Substitutions in a minibinder against a Micromonas EF-hand protein

The target was an EF-hand domain-containing protein from Micromonas, possibly a single domain of it.

Target sequence: MGCLISKETPTNAPAGRGPSALDVAQLKSYRDLFNRLDKNKDGKLTARELQEGALRELEFEATAKECKVLVDEVTSTGEVEFSEFLTVMCTGVGPAEEVLLRRFNSVRNKLKYHSADLVAVAG

Starting binder: SESLKILRKFFKSGSLEAFLAVKRIMTKLLDKLEEILEKEGGEEEKEKEERMFDTVLEMYQIFKFFYFLRRRRRRRRRR

Structure prediction before any mutation:
């Protein structure tokens, strides 16, 4: 299952694809981000969680009002599900970003394989 | 840390050019990671650089979410 093709290129950005076009590394990266933003682990992002994530990571002060307006653009429930999050993220994914994410995932896996033994012992 | 200061400035501008500049910064960080990964030893440096890239990646992806949500709102208003 993927996004409709009409959503892939609404802004002259034809490289964008639906979620079904993403490989494992890209899905993992987006899932990890979603999970870090979803502090209460209910599987949904609220406007508050988005606001707090932006402030924490970007030092970007978005108002609660702006975040609510943006969340309402993707969902009618007031909370963003992972599938809705992916739909937005896929709009701007191009070949260069895909390659970059695959390269990073490869590096991370190699580091985790060696570092996991050290981290498990220390921690 | 210089990369984080540059990214913060770019995110405030919100432009497509800033979006592309951040991708170049991420590419350079990844090039460095791949170089040090091939070296023997240096586990602390490798973890530090991996964390730096991961931080920048999160910032980029959160910014991307805001950027495209704002574009979707503009498109709906024009209709």

Every structure and binding outcome described here was predicted by computation rather than measured.

1. With E34M, L37I, R71S and R75E, predicted binding dropped below that of the template (the best design so far, here the starting binder). Binder Met34 gave up a salt bridge to target Arg103 and lay against Ser106, Val107 and Lys110. Binder Ile37 kept target Leu111 but exchanged Val107 and Lys110 for His114. Positions 71 and 75 had no stable contacts before or after. The cost could not be assigned to any one substitution.

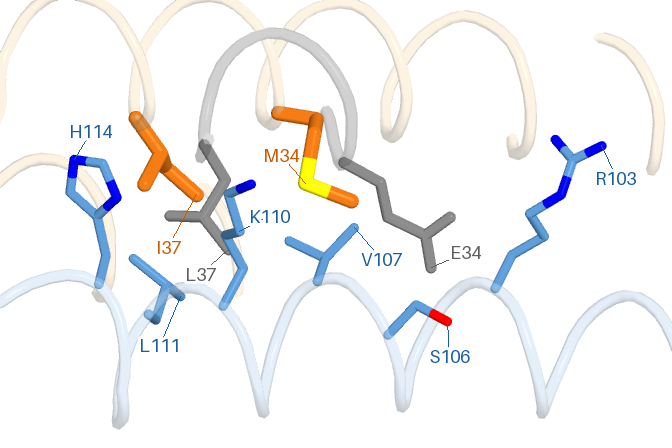
L37I and E34M, with old side chains in gray, new ones in orange and target residues, including Arg103, Val107, Lys110 and Leu111, in blue. Each close-up shows one of several predicted models, with close polar atoms joined by dashes; the text goes by what most predictions agree on, which may be fewer bonds.

2. Predicted affinity after K46F, F53Y and Q61E stood below the template's. The mutant could not be placed reliably on the target, so its contacts were unknown. In the template, binder Lys46 touched target Leu111, and binder Phe53 touched target Phe104. Binder Gln61 hydrogen-bonded to target Ser29 beside Tyr30, Leu33 and Met89, a largely nonpolar setting that may have suited a neutral amide better than a charge.

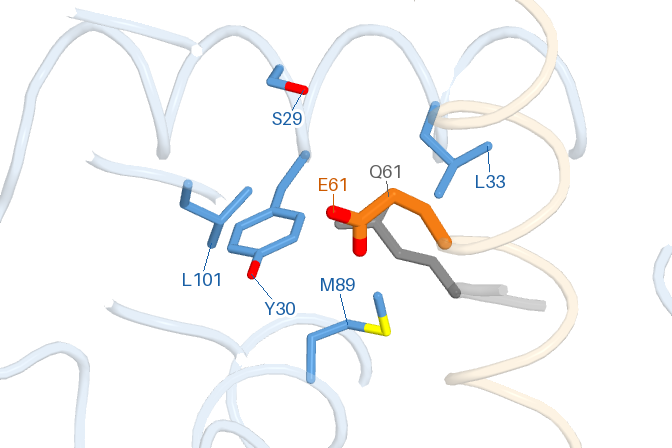
Q61E near target Ser29, Tyr30, Leu33 and Met89.

3. Together, L33M, L37F, E47M and F66M were expected to weaken binding. No dependable model of the complex emerged. The binder's Leu33 and Leu37 had covered the target helix from Phe104 to Leu111, while its Glu47 only grazed Ser115. Binder Phe66 had sat among target Leu50, Ala54, Phe60, Cys67 and Leu70, a pocket that flexible methionine might fill less well than a rigid ring.

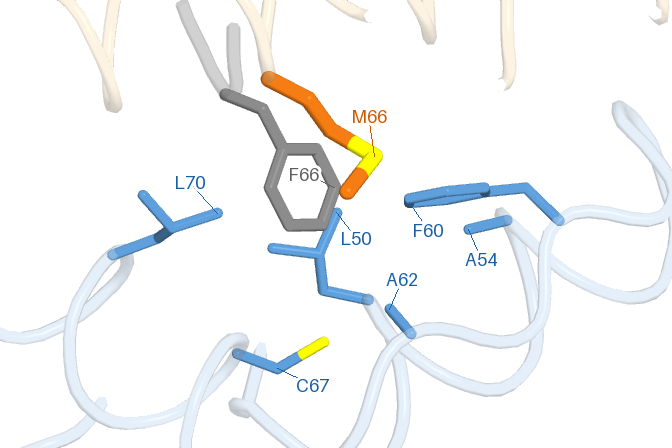
F66M among target Leu50, Ala54, Phe60, Cys67 and Leu70.

4. The substitutions E58Y, M59N and F63M brought a large decline in predicted binding. The mutant's position on the target was uncertain. Tyrosine could not reproduce the salt bridge from binder Glu58 to target Arg36, and asparagine offered less nonpolar surface than binder Met59 had presented to target Glu57 and Leu58. Either loss could have mattered. Binder Phe63 had only brushed target Leu58.

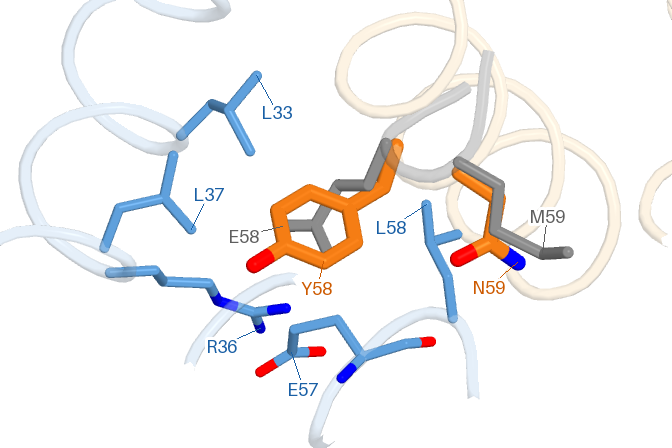
E58Y and M59N beside target Leu33, Arg36, Glu57 and Leu58.

5. Judged against the template, the L37M, L57Y, F65I mutant had a looser predicted hold. It too lacked a trustworthy bound structure. All three original residues had met hydrophobic target side chains: binder Leu37 at Val107 and Leu111, Leu57 at Leu101 and Phe104, and Phe65 among Leu50, Phe85, Val88 and Met89. The smaller isoleucine may have left that last pocket underfilled, although it was not tested alone.

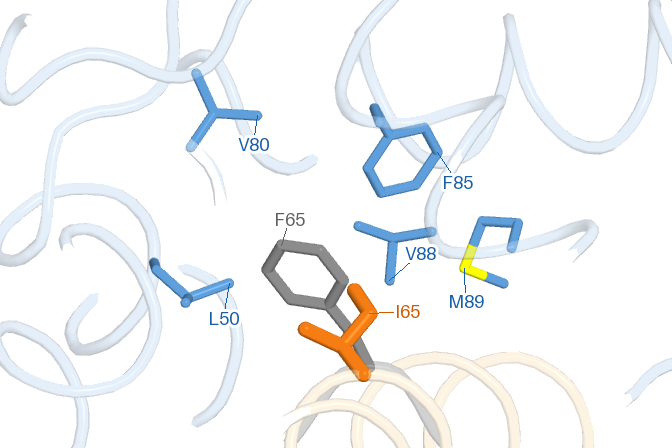
F65I among target Leu50, Phe85, Val88 and Met89.

6. For E58R, Y60H, F68V and R73L, predicted affinity improved over the template. Binder Glu58 had paired with target Arg36 but lay close to the like charge of Glu57. Arg58 reversed this, pairing with Glu57 while lying near Arg36. Binder His60 stayed against target Glu97, without the tyrosine's hydrogen bond in this model. Binder Val68 met target Val88 in place of Thr91 and Gly92, and binder Leu73 kept the arginine's contacts with target Val69 and Glu73. The gain belonged to the set as a whole, and this mutant became the template.

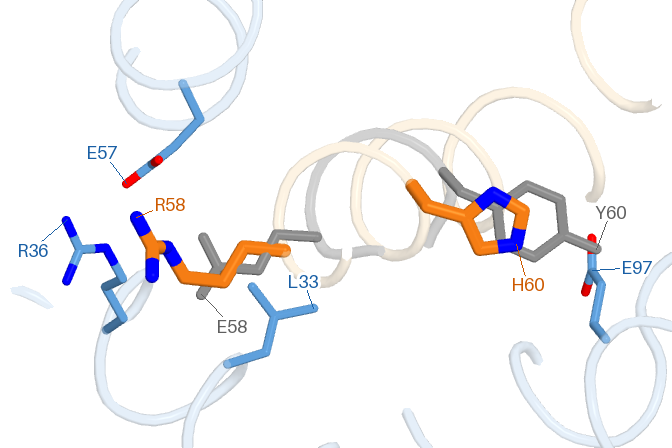
E58R and Y60H with target Leu33, Arg36, Glu57 and Glu97.

7. Given K23L alone, predicted binding rose sharply. Lys23, on the binder's second helix, had hardly reached target Ala96, Glu97 and Leu100, whereas leucine settled against them. Despite the nearby glutamate, this patch apparently rewarded nonpolar surface more than positive charge. Elsewhere, binder Glu34 gained a salt bridge to target Lys110, and binder Asp54 lost one to target Arg108. The mutant became the template.

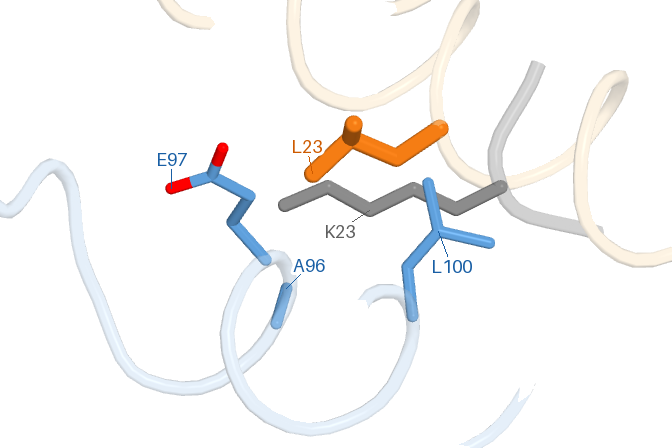
K23L beside target Ala96, Glu97 and Leu100.

8. Computed affinity after K46F stood far below the template's. Binder Lys46 had only skimmed target Leu111, while phenylalanine lay against both Val107 and Leu111. However, binder Phe11 lost target Phe60, and binder Leu23 lost target Ala96, as other contacts formed. The binder seemed to have shifted, and the added local packing did not translate into a better interface overall.

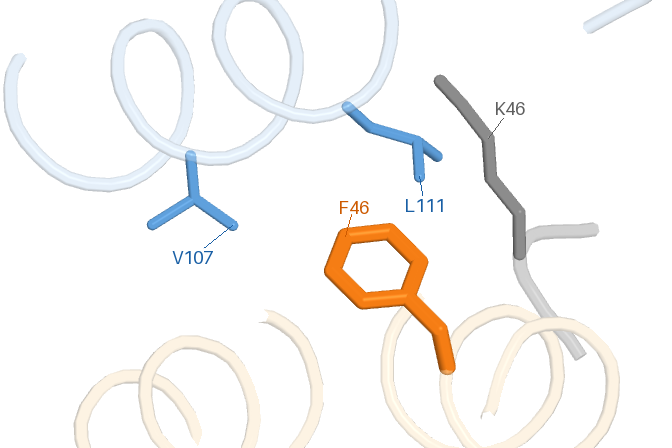
K46F near target Val107 and Leu111, with the old binder superimposed on the new pose.

9. Combined, L33I, K46F and F53Y were expected to leave binding about as it was. Binder Ile33 kept the contact with target Val107, and binder Tyr53 added a hydrogen bond to the backbone of target Phe104. This time binder Phe46 rested against target His114, so its effect appeared to depend on the accompanying substitutions. The template was kept.

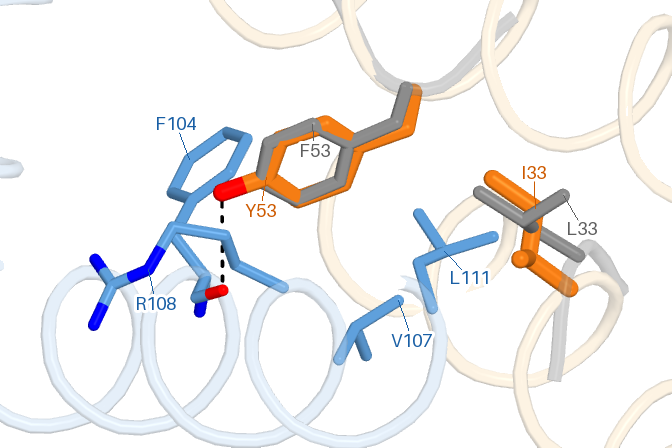
F53Y and L33I with target Phe104, Val107, Arg108 and Leu111.

10. The single substitution F53Y produced essentially no change in predicted binding. Like phenylalanine, the binder's tyrosine lay against target Phe104, Val107, Arg108 and Leu111, and its hydroxyl bonded to the Phe104 backbone. The new bond may only have repaid the cost of taking that hydroxyl out of water. The template kept Phe53.

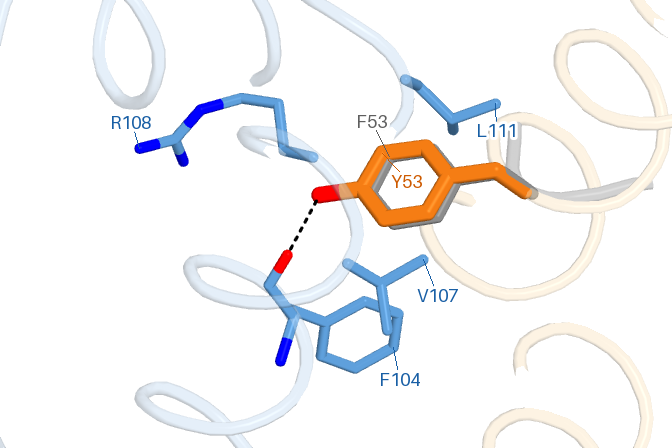
F53Y against target Phe104, Val107, Arg108 and Leu111.

11. The T27A mutant's modelled hold was neither firmer nor looser than the template's. At this position on the binder's second helix, threonine and alanine both made only glancing contact with target Leu100 and Arg103, so shortening the side chain probably removed little of value. Thr27 was kept.

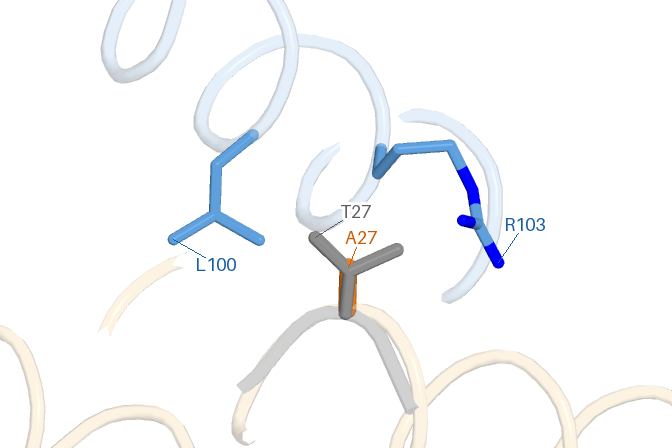
T27A near target Leu100 and Arg103.

12. With L4P, L33Q, I62M and F63H, predicted affinity was greatly diminished. Binder Pro4 lost the leucine's contact with target Glu59, and polar Gln33 met target Leu111 instead of Val107. Binder Met62 added target Leu37 and Ala54 to the isoleucine's partners, while His63 remained marginal to target Leu58. Binder Phe53 also lost target Arg108. Proline's tendency to disrupt helices was one possible cause, but no substitution could be singled out.

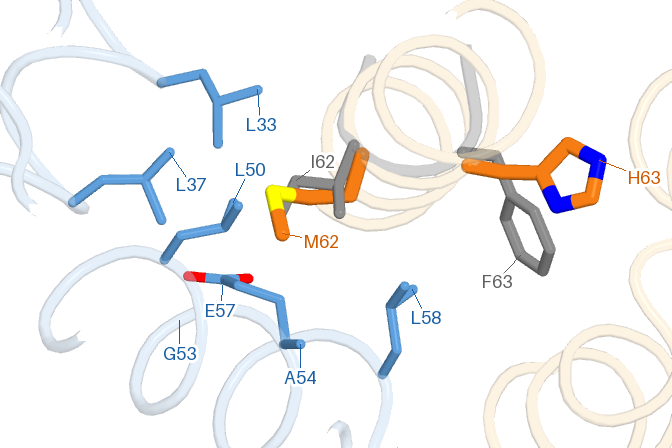
I62M and F63H near target Leu33, Leu37, Ala54, Glu57 and Leu58.

13. Predicted binding dropped steeply with K64Y. Binder Lys64 had hydrogen-bonded to the backbone of target Met89 and Thr91 and formed a salt bridge with Glu97. Tyrosine bonded to the backbone of Thr91, Gly92 and Val93 but could not pair with the acid, suggesting that the positive charge mattered here. Binder Glu34 also lost its salt bridge to target Lys110.

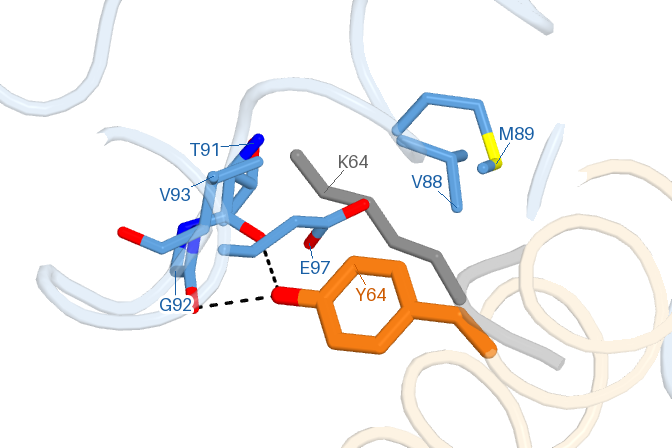
K64Y with target Met89, Thr91, Gly92, Val93 and Glu97.

14. Expected affinity after K46E, Q61V and K64I stood far below the template's. No reliable binding arrangement was found. Binder Lys46 had been peripheral, but valine could not make the hydrogen bond from binder Gln61 to target Ser29. Nor could isoleucine replace the bonds from binder Lys64 to the target backbone and Glu97. The result was consistent with a need for these polar anchors, without separating their contributions.

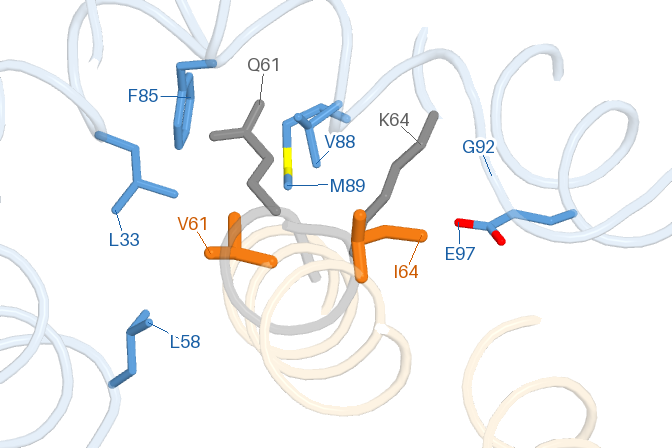
K64I and Q61V near target Leu33, Val88, Met89, Gly92 and Glu97.

15. F53M was expected to weaken binding greatly. The binder's methionine still reached target Phe104, Val107 and Arg108 but no longer Leu111, and binder His60 lost its contact with target Phe104. Since tyrosine had been tolerated, a broad aromatic ring was probably what this stretch of target helix required.

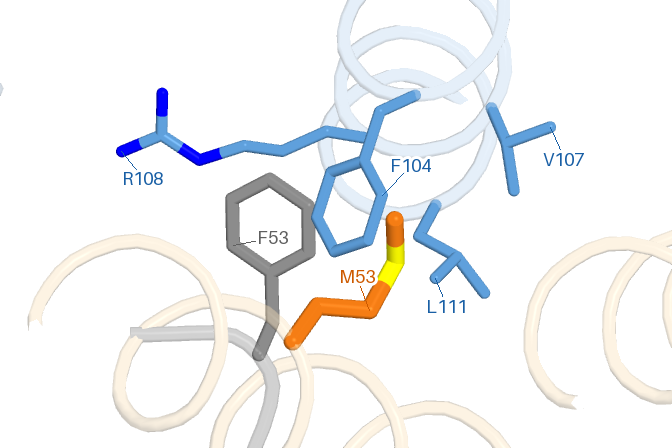
F53M against target Phe104, Val107, Arg108 and Leu111.

16. The substitution I62L left predicted binding about the same. The binder's leucine retained target Glu57 and Leu58 but lost target Leu33, as did neighboring binder Gln61. Similar size and hydrophobicity apparently sufficed, whichever way the side chain branched. The template kept Ile62.

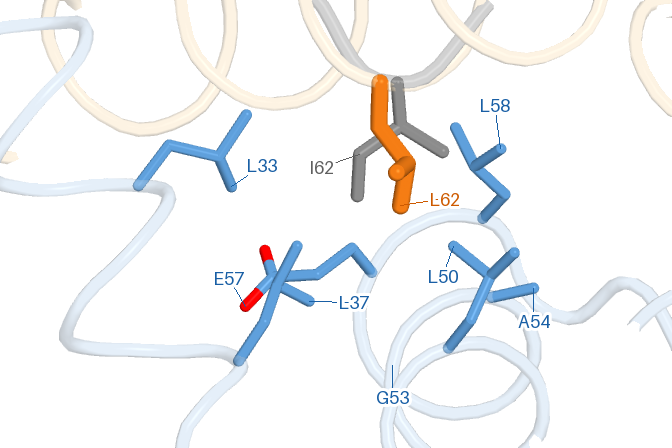
I62L near target Leu33, Glu57 and Leu58.

17. Judged against the template, the E34A, F53Y, F63N mutant had a firmer predicted hold. Binder Ala34 gave up salt bridges to target Arg103 and Lys110 but still touched Lys110. Tyr53 again bonded to the backbone of target Phe104, and Asn63, like the phenylalanine, scarcely met target Leu58. Elsewhere, binder Thr27, Leu30 and Phe66 gained contacts with target Arg103, Val107 and Phe60, respectively. Because F53Y alone had been neutral, the gain presumably involved the other substitutions or the combination. This mutant became the template.

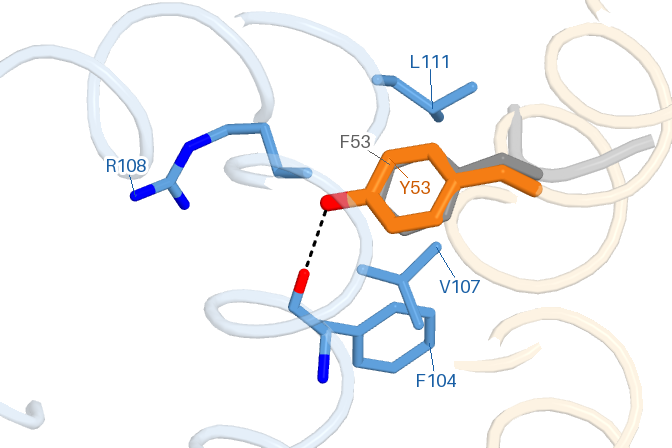
F53Y with target Phe104, Val107, Arg108 and Leu111.

18. With L33V, predicted affinity was retained at about the template's level. Binder Leu33 by now only grazed target Val107, and valine did the same. Binder Leu30 lost its contact with Val107 at no evident cost. This edge position seemed to accept a smaller hydrophobic residue, but the template kept Leu33.

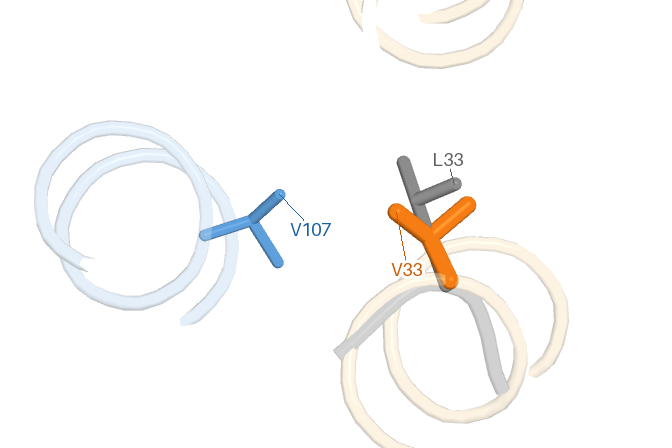
L33V beside target Val107.

19. Given F66Y, Y67M and R70L, predicted binding fell sharply. Binder Tyr66 hydrogen-bonded to the backbone of target Leu50 but lost the phenylalanine's packing with Leu50, Ala62 and Cys67, suggesting that a hydroxyl fitted this nonpolar pocket poorly. Binder Met67 lost target Val93. Binder Leu70 touched the target's Leu70 but forfeited the arginine's contact with Phe60 and salt bridge to Glu66. Any of these losses could have contributed.

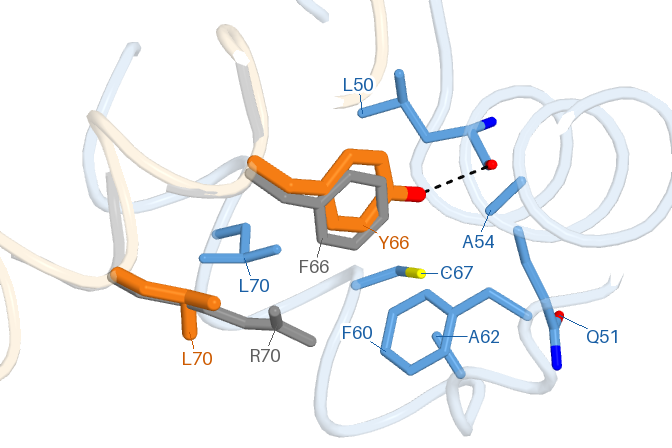
F66Y and R70L among target Leu50, Ala54, Phe60, Ala62, Cys67 and Leu70.

The best design was mutant 17, which carried K23L, E34A, F53Y, E58R, Y60H, F63N, F68V and R73L. Its interface was modelled with confidence, and it was predicted to bind far better than the starting binder.

Final binder: SESLKILRKFFKSGSLEAFLAVLRIMTKLLDKLAEILEKEGGEEEKEKEERMYDTVLRMHQINKFFYVLRRRLRRRRRR

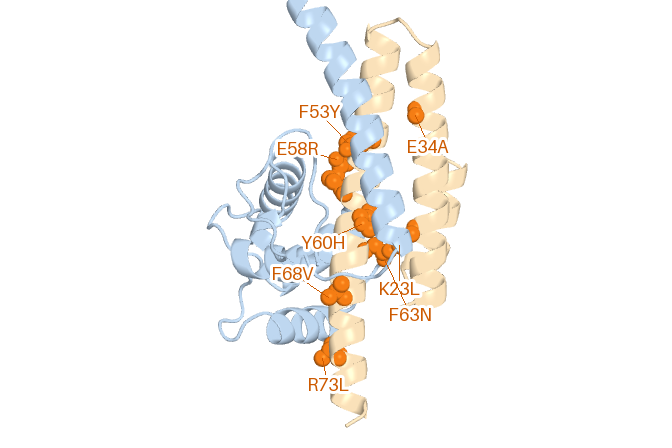
The final complex, with the target in pale blue, the binder in pale orange and side chains that differ from the start as orange spheres.

The predictions favored an interface carried by the binder's third helix and supported by its second. Single substitutions gave the clearest preferences: leucine over lysine at binder position 23, against target Ala96 and Glu97; an aromatic ring at 53, along target Phe104 to Leu111; and lysine at 64, between the target backbone and Glu97. Isoleucine and leucine served about equally at 62, while peripheral positions 27 and 33 accepted alanine and valine, respectively.

With less certainty, since they were changed only in groups, the predictions favored Phe65 and Phe66 in the target's hydrophobic pockets, Gln61 at target Ser29, Arg58 at target Glu57 and Arg70 at target Glu66. They argued against replacing the ring at 53 with methionine, removing the charge at 64 or introducing Phe46 on its own, and more tentatively against reshaping the pocket-filling phenylalanines. An added contact or hydrogen bond was not enough to improve predicted binding, particularly when established contacts were lost with it.